Client: The starting design is a nanobody against a lipid/polyisoprenoid-binding YceI-like domain-containing protein. How does it sit?

Target: MTVRKLTLMAGIVSGMGLSLGHANPAAAQAYKVDTVHSATVFRVKHMNTSYTYGRFNDITGQFALDEKDAKNSHLDIVVKTESIDTANANRDKHLKGTDFFNAVQYPTISFKSKSVTKSGADTFKVHGDLTLHGVTNPLALTVTRTGAGKDMKGKPVAGFETEFAIKRSDYKMNKMLEGIGDDVKIIVSVEGGQ

Starting design: QLQLQESGPGLVKPSETLSLTCTVSGGSVSGIFVKWGWIRQPPGKGLEWIGDIFDNGSTNYNPSLENRVTISVDTSKNQFSLKLSSVTAADTAVYYCARIEFSGFMEPLKEVRGQGTLVTVSS

The predicted pose of the binder on its target:
């Protein structure tokens, strides 16, 4: 046990002990998004026939899901538009251009929570704003806490997932609607650490 | 055979509106994976993209011009048009209309361009 390292109580100093070394309860509970172990996936219908899948490889931000008092929770997630990846270089170039995401003018997609309530043992209802293609709209999400634990260094990790749909026309992404569907399904899986 | 022909006045006075029409023959202005563009080349300079339009009226404009430019499409006449307001001598250029075709969803682009028409802005 820590018997071998009683200094741990002193050595890890305020680490887990404890909050006041953290000074700031909300900040002490915040998790930083781990880009490598997180994913943003979308799908859209092509020619009313099949789904094209894609992802954004660069997802960052921070979050806290407070099971004891959901009002202390927040999600602040940012995706770099340039990181879009549909496994086809010419399609990705077109999606980053002015017909779709216009990554030069709108380099990020972001979600910022406004309120969080607990809706089940591992579920939260999150209301916030999604900014996409320069347009900000309210969005309500069901967020599921998918796990919690410690990394290989003993630091806390936590995960969540959410699945939702948008209409891309609600974000003024109106090009080629007859050939590329308006409904976009999105799955976001996040792992974060402290 | 698909052909694009620019038409309109070759001389426009300063502060007035430059107005051009592109007539499409040998093909339709309507299309799912097609957009229609306007490009210009000032004397001795490179090509400058002005803007483009899909057959449903949805546009993209060059930010440097967007407060002066309007592009429209008339599917019944198989034409699309450019209006550039408040012109100055700097707007003197050869103006081209263009068809930009996408193969499938996001396949490589193909471009067909008209012959171009010189528009001079002068008193």
């Amino acid at each position: 046990m820590t018997v071998r390292k009683l200094t741990l109580m002193a050595g890890i100093v305020s680490g887990m002990g404890l909050s006041l070394g953290h000074a700031n309860p909300a900040a002490a509970q915040a998790y930083k998004v781990d880009t490598v172990h997180s994913a943003t996936v979308f799908r859209v219908k092509h020619m009313n026939t099949s789904y094209t899948y894609g992802r954004f490889n660069d997802i960052t931000g921070q979050f806290a899901l407070d099971e004891k008092d959901a009002k202390n929770s927040h999600l602040d997630i940012v995706v770099k538009t340039e990181s879009i990846d549909t496994a086809n270089a010419n399609r990705d170039k077109h999606l980053k251009g002015t017909d779709f995401f216009n990554a030069v003018q709108y380099p990020t997609i972001s979600f910022k929570s406004k309120s969080v309530t607990k809706s089940g043992a591992d579920t939260f209802k999150v209301h916030g704003d999604l900014t996409l293609h320069g347009v900000t709209n309210p969005l309500a999400l069901t967020v599921t806490r998918t796990g919690a634990g410690k990394d290989m260094k003993g630091k806390p990790v936590a995960g969540f997932e959410t699945e939702f749909a948008i209409k891309r026309s609600d974000y003024k992404m109106n090009k080629m609607l007859e050939g590329i569907g308006d409904d976009v399904k999105i799955i976001v899986s996040v792992e974060g650490g402290q | 055979q698909l052909q694009l022909q620019e038409s309109g006045p070759g001389l426009v006075k300063p502060s007035e509106t430059l107005s051009l029409t592109c007539t499409v023959s040998g093909g339709s202005v309507s299309g799912i994976f097609v957009k229609w563009g306007w490009i210009r080349q000032p004397p001795g300079k490179g090509l400058e993209w002005i803007g483009d339009i899909f057959d449903n009226g949805s546009t993209n404009y060059n930010p440097s011009l967007e407060n002066r430019v309007t592009i429209s499409v008339d599917t019944s006449k198989n034409q699309f048009s450019l209006k550039l307001s408040s012109v100055t001598a700097a707007d003197t250029a050869v103006y081209y209309c263009a068809r930009i075709e996408f193969s499938g969803f996001m396949e490589p682009l193909k471009e067909v361009r008209g012959q171009g028409t010189l528009v001079t802005v002068s008193s």

Consultant: Every structure and outcome here is computed, with no experiment behind it. Numbering runs sequentially along each chain. In the binder's CDR1, F33 rests against target M47, M176, G179 and I180, and K35 forms a salt bridge with target D99. CDR2 lies along target T98, D99, K175 and M176, while CDR3 reaches the target helix bearing R91 and H94.

Client: What does F105->N do in CDR3?

Consultant: F105 lies against target H46, T52, R91 and I180. The substitution is predicted to strengthen binding and enters the parent sequence. N105 only grazes R91, but binder G104 and E107 gain hydrogen bonds to target H46 and N88 respectively, and binder M106 reaches I180. Removing the ring may let the loop settle better.

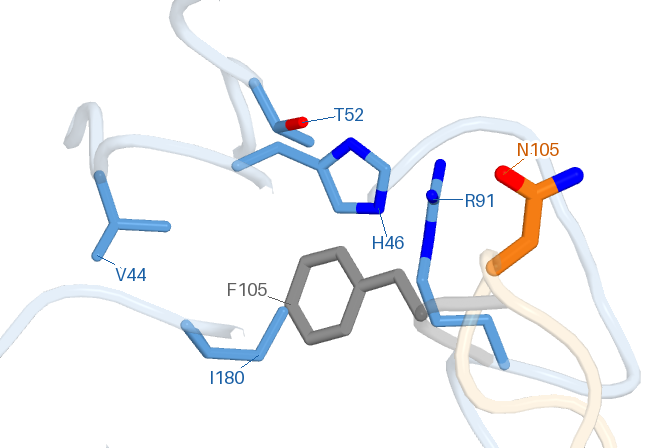
F105->N near target H46, T52, R91 and I180, with the old side chain gray, the new one orange and target residues blue. These views use one predicted model apiece and draw its polar contacts as dashes; only those that persist from model to model count as bonds in the text.

Client: And I32->A, S58->T and T59->D together?

Consultant: I32 touches target E178, while S58 and the T59 backbone hydrogen-bond to target K175. This mutant is predicted to be very harmful and is dropped. It has no reliable pose, so contacts cannot identify the cause.

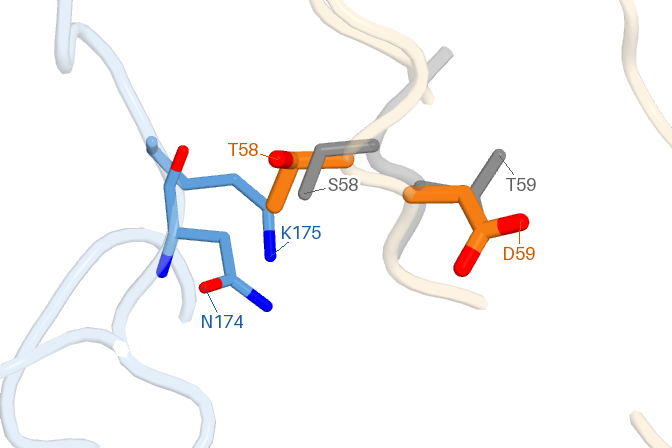
S58->T and T59->D, overlaid on the parent pose beside target N174 and K175.

Client: What about N56->D, N105->R and M106->L?

Consultant: N56 and N105 brush target N174 and R91 respectively, and M106 sits among target R91, L95, F100, M176 and I180. The combination is predicted to weaken binding greatly, so the parent sequence stays. No dependable placement emerges, and no single substitution can be blamed.

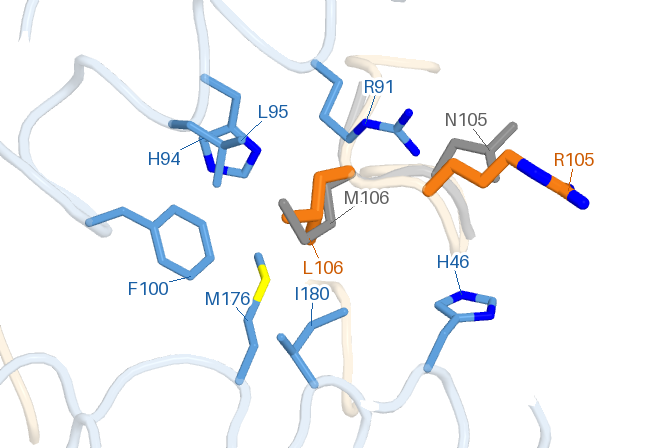
M106->L and N105->R near target R91, H94, L95 and F100.

Client: How does D52->E fare?

Consultant: Binder D52, in CDR2, lies near the likewise negative target D99. Lengthening it is predicted to be very harmful, and aspartate stays. The pose is uncertain, but glutamate may bring the repelling charges closer.

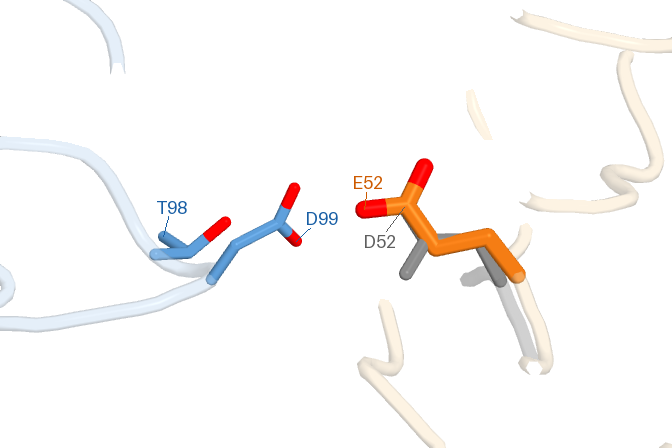
D52->E beside target T98 and D99.

Client: And M106->L alone?

Consultant: M106 occupies the largely hydrophobic pocket around target L95 and F100, with a backbone hydrogen bond to target H94. Leucine is predicted to be helpful and joins the parent sequence. It keeps those contacts and also presses against H94, perhaps filling the pocket with less flexibility to lose. The earlier mutant containing it therefore probably suffers from its other substitutions.

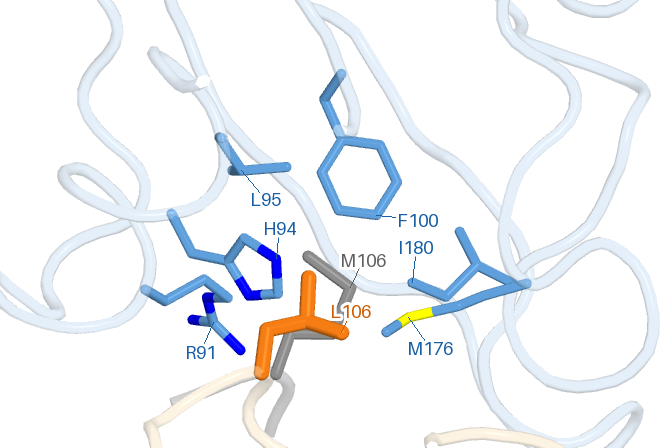
M106->L among target R91, H94, L95, F100, M176 and I180.

Client: What happens with N60->D?

Consultant: N60 touches target T98 and hydrogen-bonds to target D99 and K175. Binding is predicted to weaken sharply, so asparagine stays. D60 makes a salt bridge with K175 but sits near negative D99, and binder S58 and T59 lose their hydrogen bonds to K175. A neutral amide probably suits a spot between opposite charges.

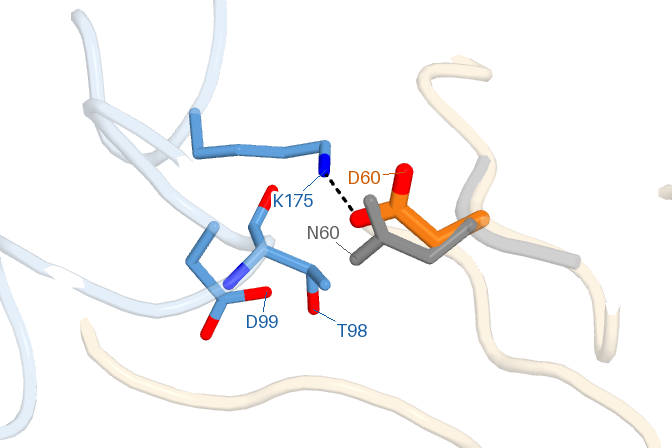
N60->D near target T98, D99 and K175.

Client: Does L106->I matter?

Consultant: L106 fills the pocket and leans on target H94. Its isomer is predicted to be very harmful and is rejected. I106 keeps most contacts but stops packing against H94, and binder N56 loses a hydrogen bond to the backbone of target N174. Branching nearer the backbone may fit poorly, though these small changes hardly explain so large an effect.

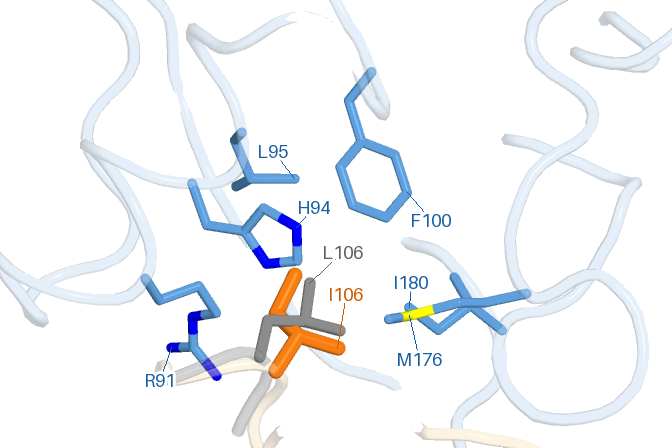
L106->I among target H94, L95, F100 and M176.

Client: What of F54->Y, N56->D and L106->M?

Consultant: F54 rests on target D99, K175 and M176, N56 bonds to target N174, and L106 fills the pocket. Together these substitutions are predicted to weaken binding severely, and none is kept. There is no trustworthy pose. Undoing the leucine plausibly contributes, and N56->D recurs from another poor mutant without being isolated.

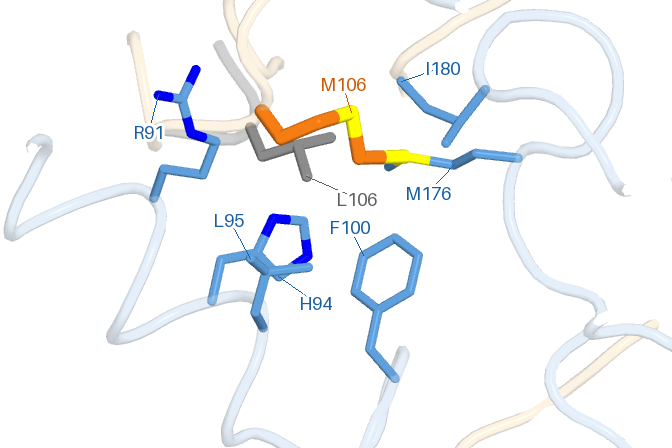
L106->M among target R91, H94, F100 and I180.

Client: And N56->F, S58->G and T59->I?

Consultant: The existing residues hydrogen-bond to the target loop at N174 and K175. This mutant is predicted to be very harmful and is set aside. It cannot be placed with confidence, so disruption of those bonds is only a guess.

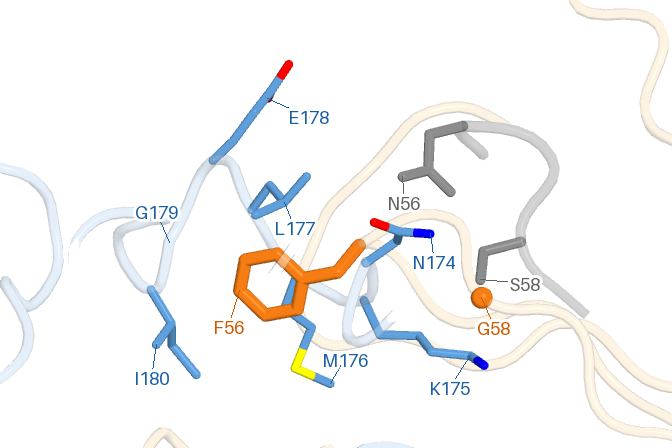
N56->F and S58->G, overlaid on the parent pose along target N174 to I180.

Client: What does F54->Y do by itself?

Consultant: F54 lies against target D99, K175 and M176. Tyrosine is predicted to be harmless but no improvement, so F54 stays. Y54 keeps the packing and adds a hydrogen bond to D99, which may merely repay the cost of taking its hydroxyl out of water.

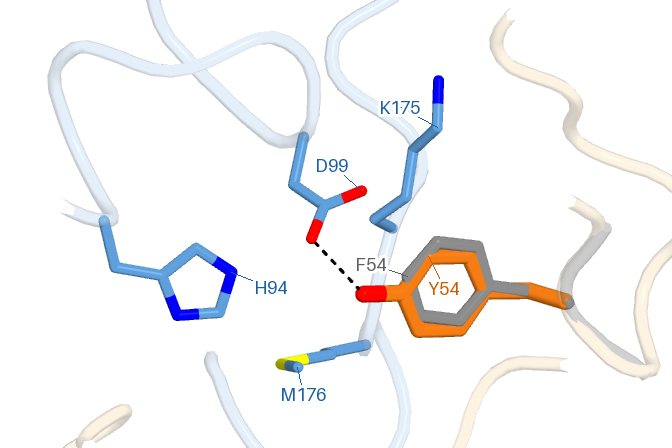
F54->Y near target H94, D99, K175 and M176.

Client: How about D55->Y, S58->L and G104->D?

Consultant: D55 has no consistent target contact, S58 bonds to target K175, and G104 makes a backbone hydrogen bond with target H46. This mutant is predicted to strengthen binding greatly and becomes the parent sequence. Y55 hydrogen-bonds to target E178, L58 lies against target N174 and K175, and D104 keeps the backbone bond while touching target H46 and M47. Binder N105 now bonds to and packs against target R91, although binder N56 loses its bond. Broader contact probably helps, but this mutant alone cannot divide the credit.

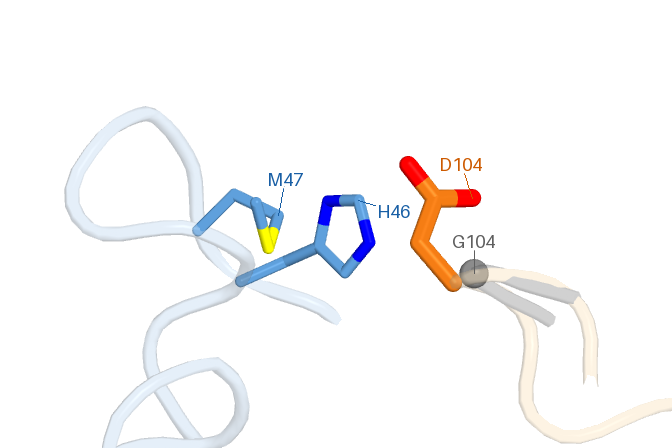
G104->D beside target H46 and M47.

Client: And F54->Y in this new parent sequence?

Consultant: F54 still touches target D99, K175 and M176. Predicted binding is again about unchanged, and phenylalanine remains. The same hydrogen bond to D99 appears, suggesting that the ring does the useful work.

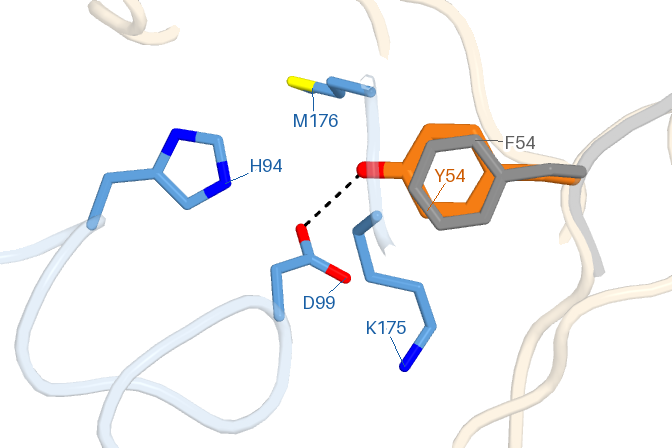
F54->Y beside target D99, K175 and M176.

Client: What about K35->N, D104->L and E107->Y?

Consultant: K35 pairs with target D99, D104 meets target H46 and M47, and E107 contacts target N88 and N90. The set is predicted to be very harmful and is discarded. No convincing pose results. Losing the salt bridge is one plausible cause among several.

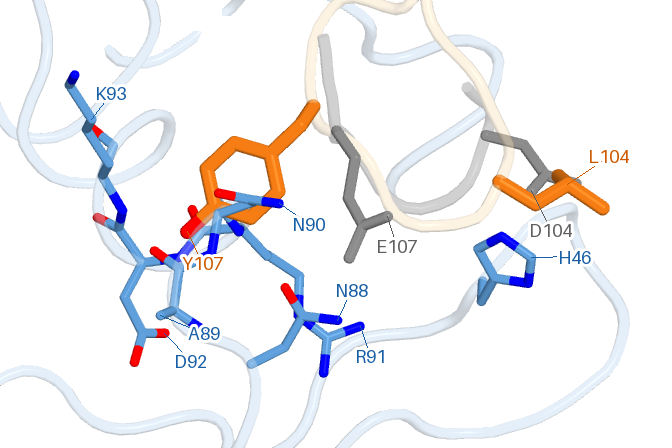
E107->Y and D104->L, overlaid on the parent pose near target H46, N88 and N90.

Client: And F54->K, N60->S and N105->Y?

Consultant: F54 and N60 both contact target D99 and K175, and N105 bonds to target R91. Binding is predicted to weaken greatly, leaving the parent sequence unchanged. With the pose unresolved, the lost ring and the lost amides all remain suspects.

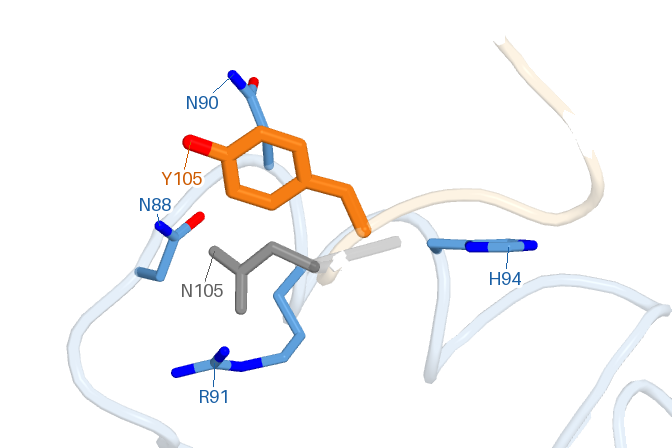
N105->Y near target N88, N90, R91 and H94.

Client: What does the reversion D104->G show?

Consultant: D104 rests against target H46 and M47. Glycine is predicted to be harmful, so aspartate stays. The backbone bond survives, but that packing goes, and binder N105 and L106 lose some of theirs. D104 thus seems to supply part of the earlier gain, perhaps by steadying CDR3.

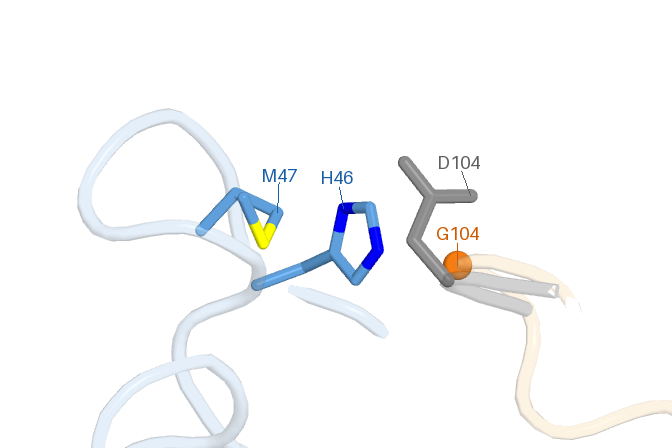
D104->G beside target H46 and M47.

Client: And L106->G?

Consultant: L106 contacts target R91, H94, L95, F100, M176 and I180. Removing its side chain is predicted to weaken binding severely, and leucine is retained. G106 only skims target N90, R91 and H94, while binder F33, F102 and D104 also lose contacts. An empty pocket probably loosens the surrounding interface.

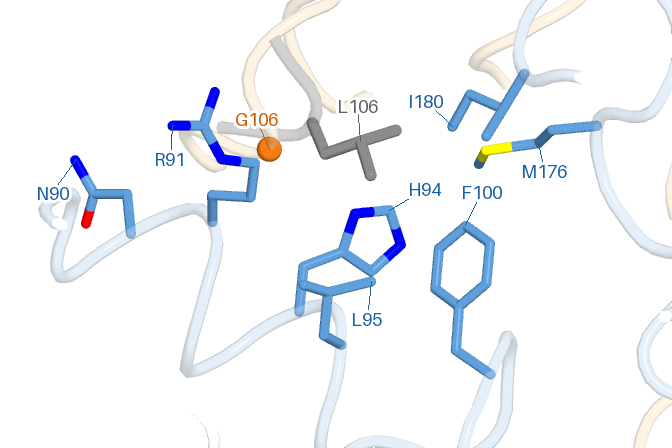
L106->G among target R91, H94, L95, F100, M176 and I180.

Client: How does N105->F fare here?

Consultant: N105 touches and hydrogen-bonds to target R91. Restoring the ring is predicted to be very harmful, so N105 stays. F105 touches R91 without the bond, binder D104 loses target M47, and binder L106 loses target L95. Again, bulk here seems to unsettle the neighbors.

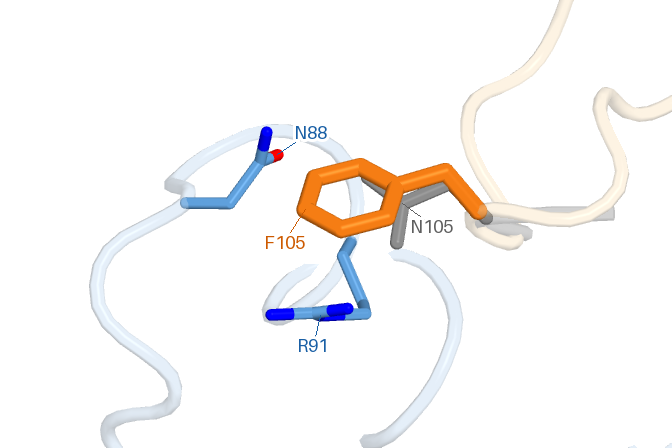
N105->F near target N88 and R91.

Client: What about N60->K?

Consultant: N60 bridges target D99 and K175 beside T98. Lysine is predicted to weaken binding greatly and is not adopted. No reliable pose is available, but its length and repulsion from K175 could explain this.

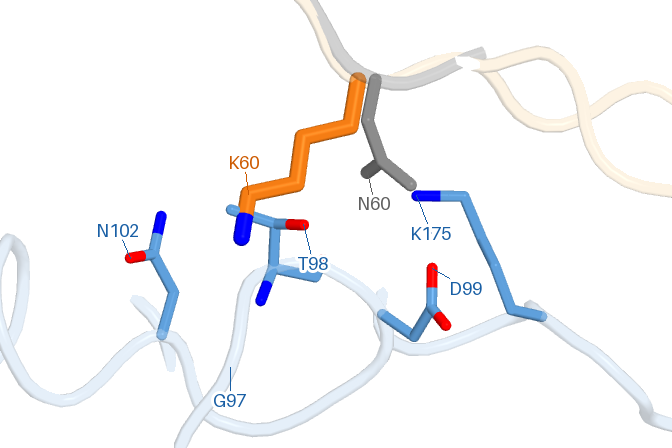
N60->K, overlaid on the parent pose near target T98, D99 and K175.

Client: Which design comes out best overall?

Consultant: The one carrying D55->Y, S58->L, G104->D, F105->N and M106->L. It is predicted to bind far more strongly than the start, with a confidently modelled interface.

Final design: QLQLQESGPGLVKPSETLSLTCTVSGGSVSGIFVKWGWIRQPPGKGLEWIGDIFYNGLTNYNPSLENRVTISVDTSKNQFSLKLSSVTAADTAVYYCARIEFSDNLEPLKEVRGQGTLVTVSS

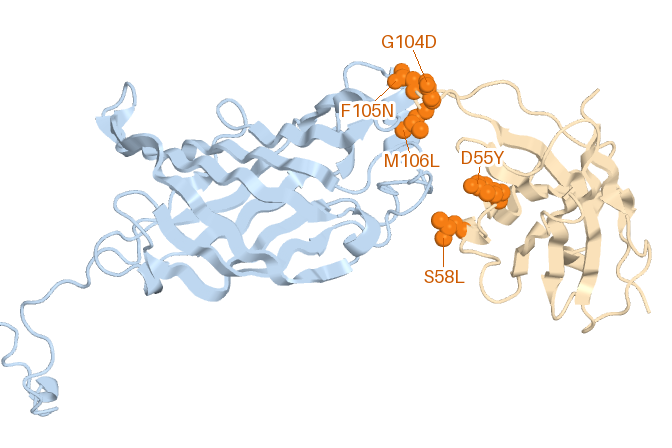
The final complex, target pale blue and binder pale orange, with side chains that differ from the start as orange spheres.

Client: So what does this target want from a binder?

Consultant: In CDR3, the predictions favor leucine at 106 for the pocket of target H94, L95, F100, M176 and I180, flanked by aspartate at 104 against target H46 and M47 and asparagine at 105 toward target R91. Around target D99 and K175, they favor a neutral amide at binder position 60 and accept phenylalanine or tyrosine at 54. Binder Y55 and L58 extend the contact, while F33 supplies hydrophobic packing and K35 a salt bridge, though none of these is tested alone. The predictions argue against either charge at 60, glutamate at 52, glycine at 104, phenylalanine at 105, and isoleucine or glycine at 106.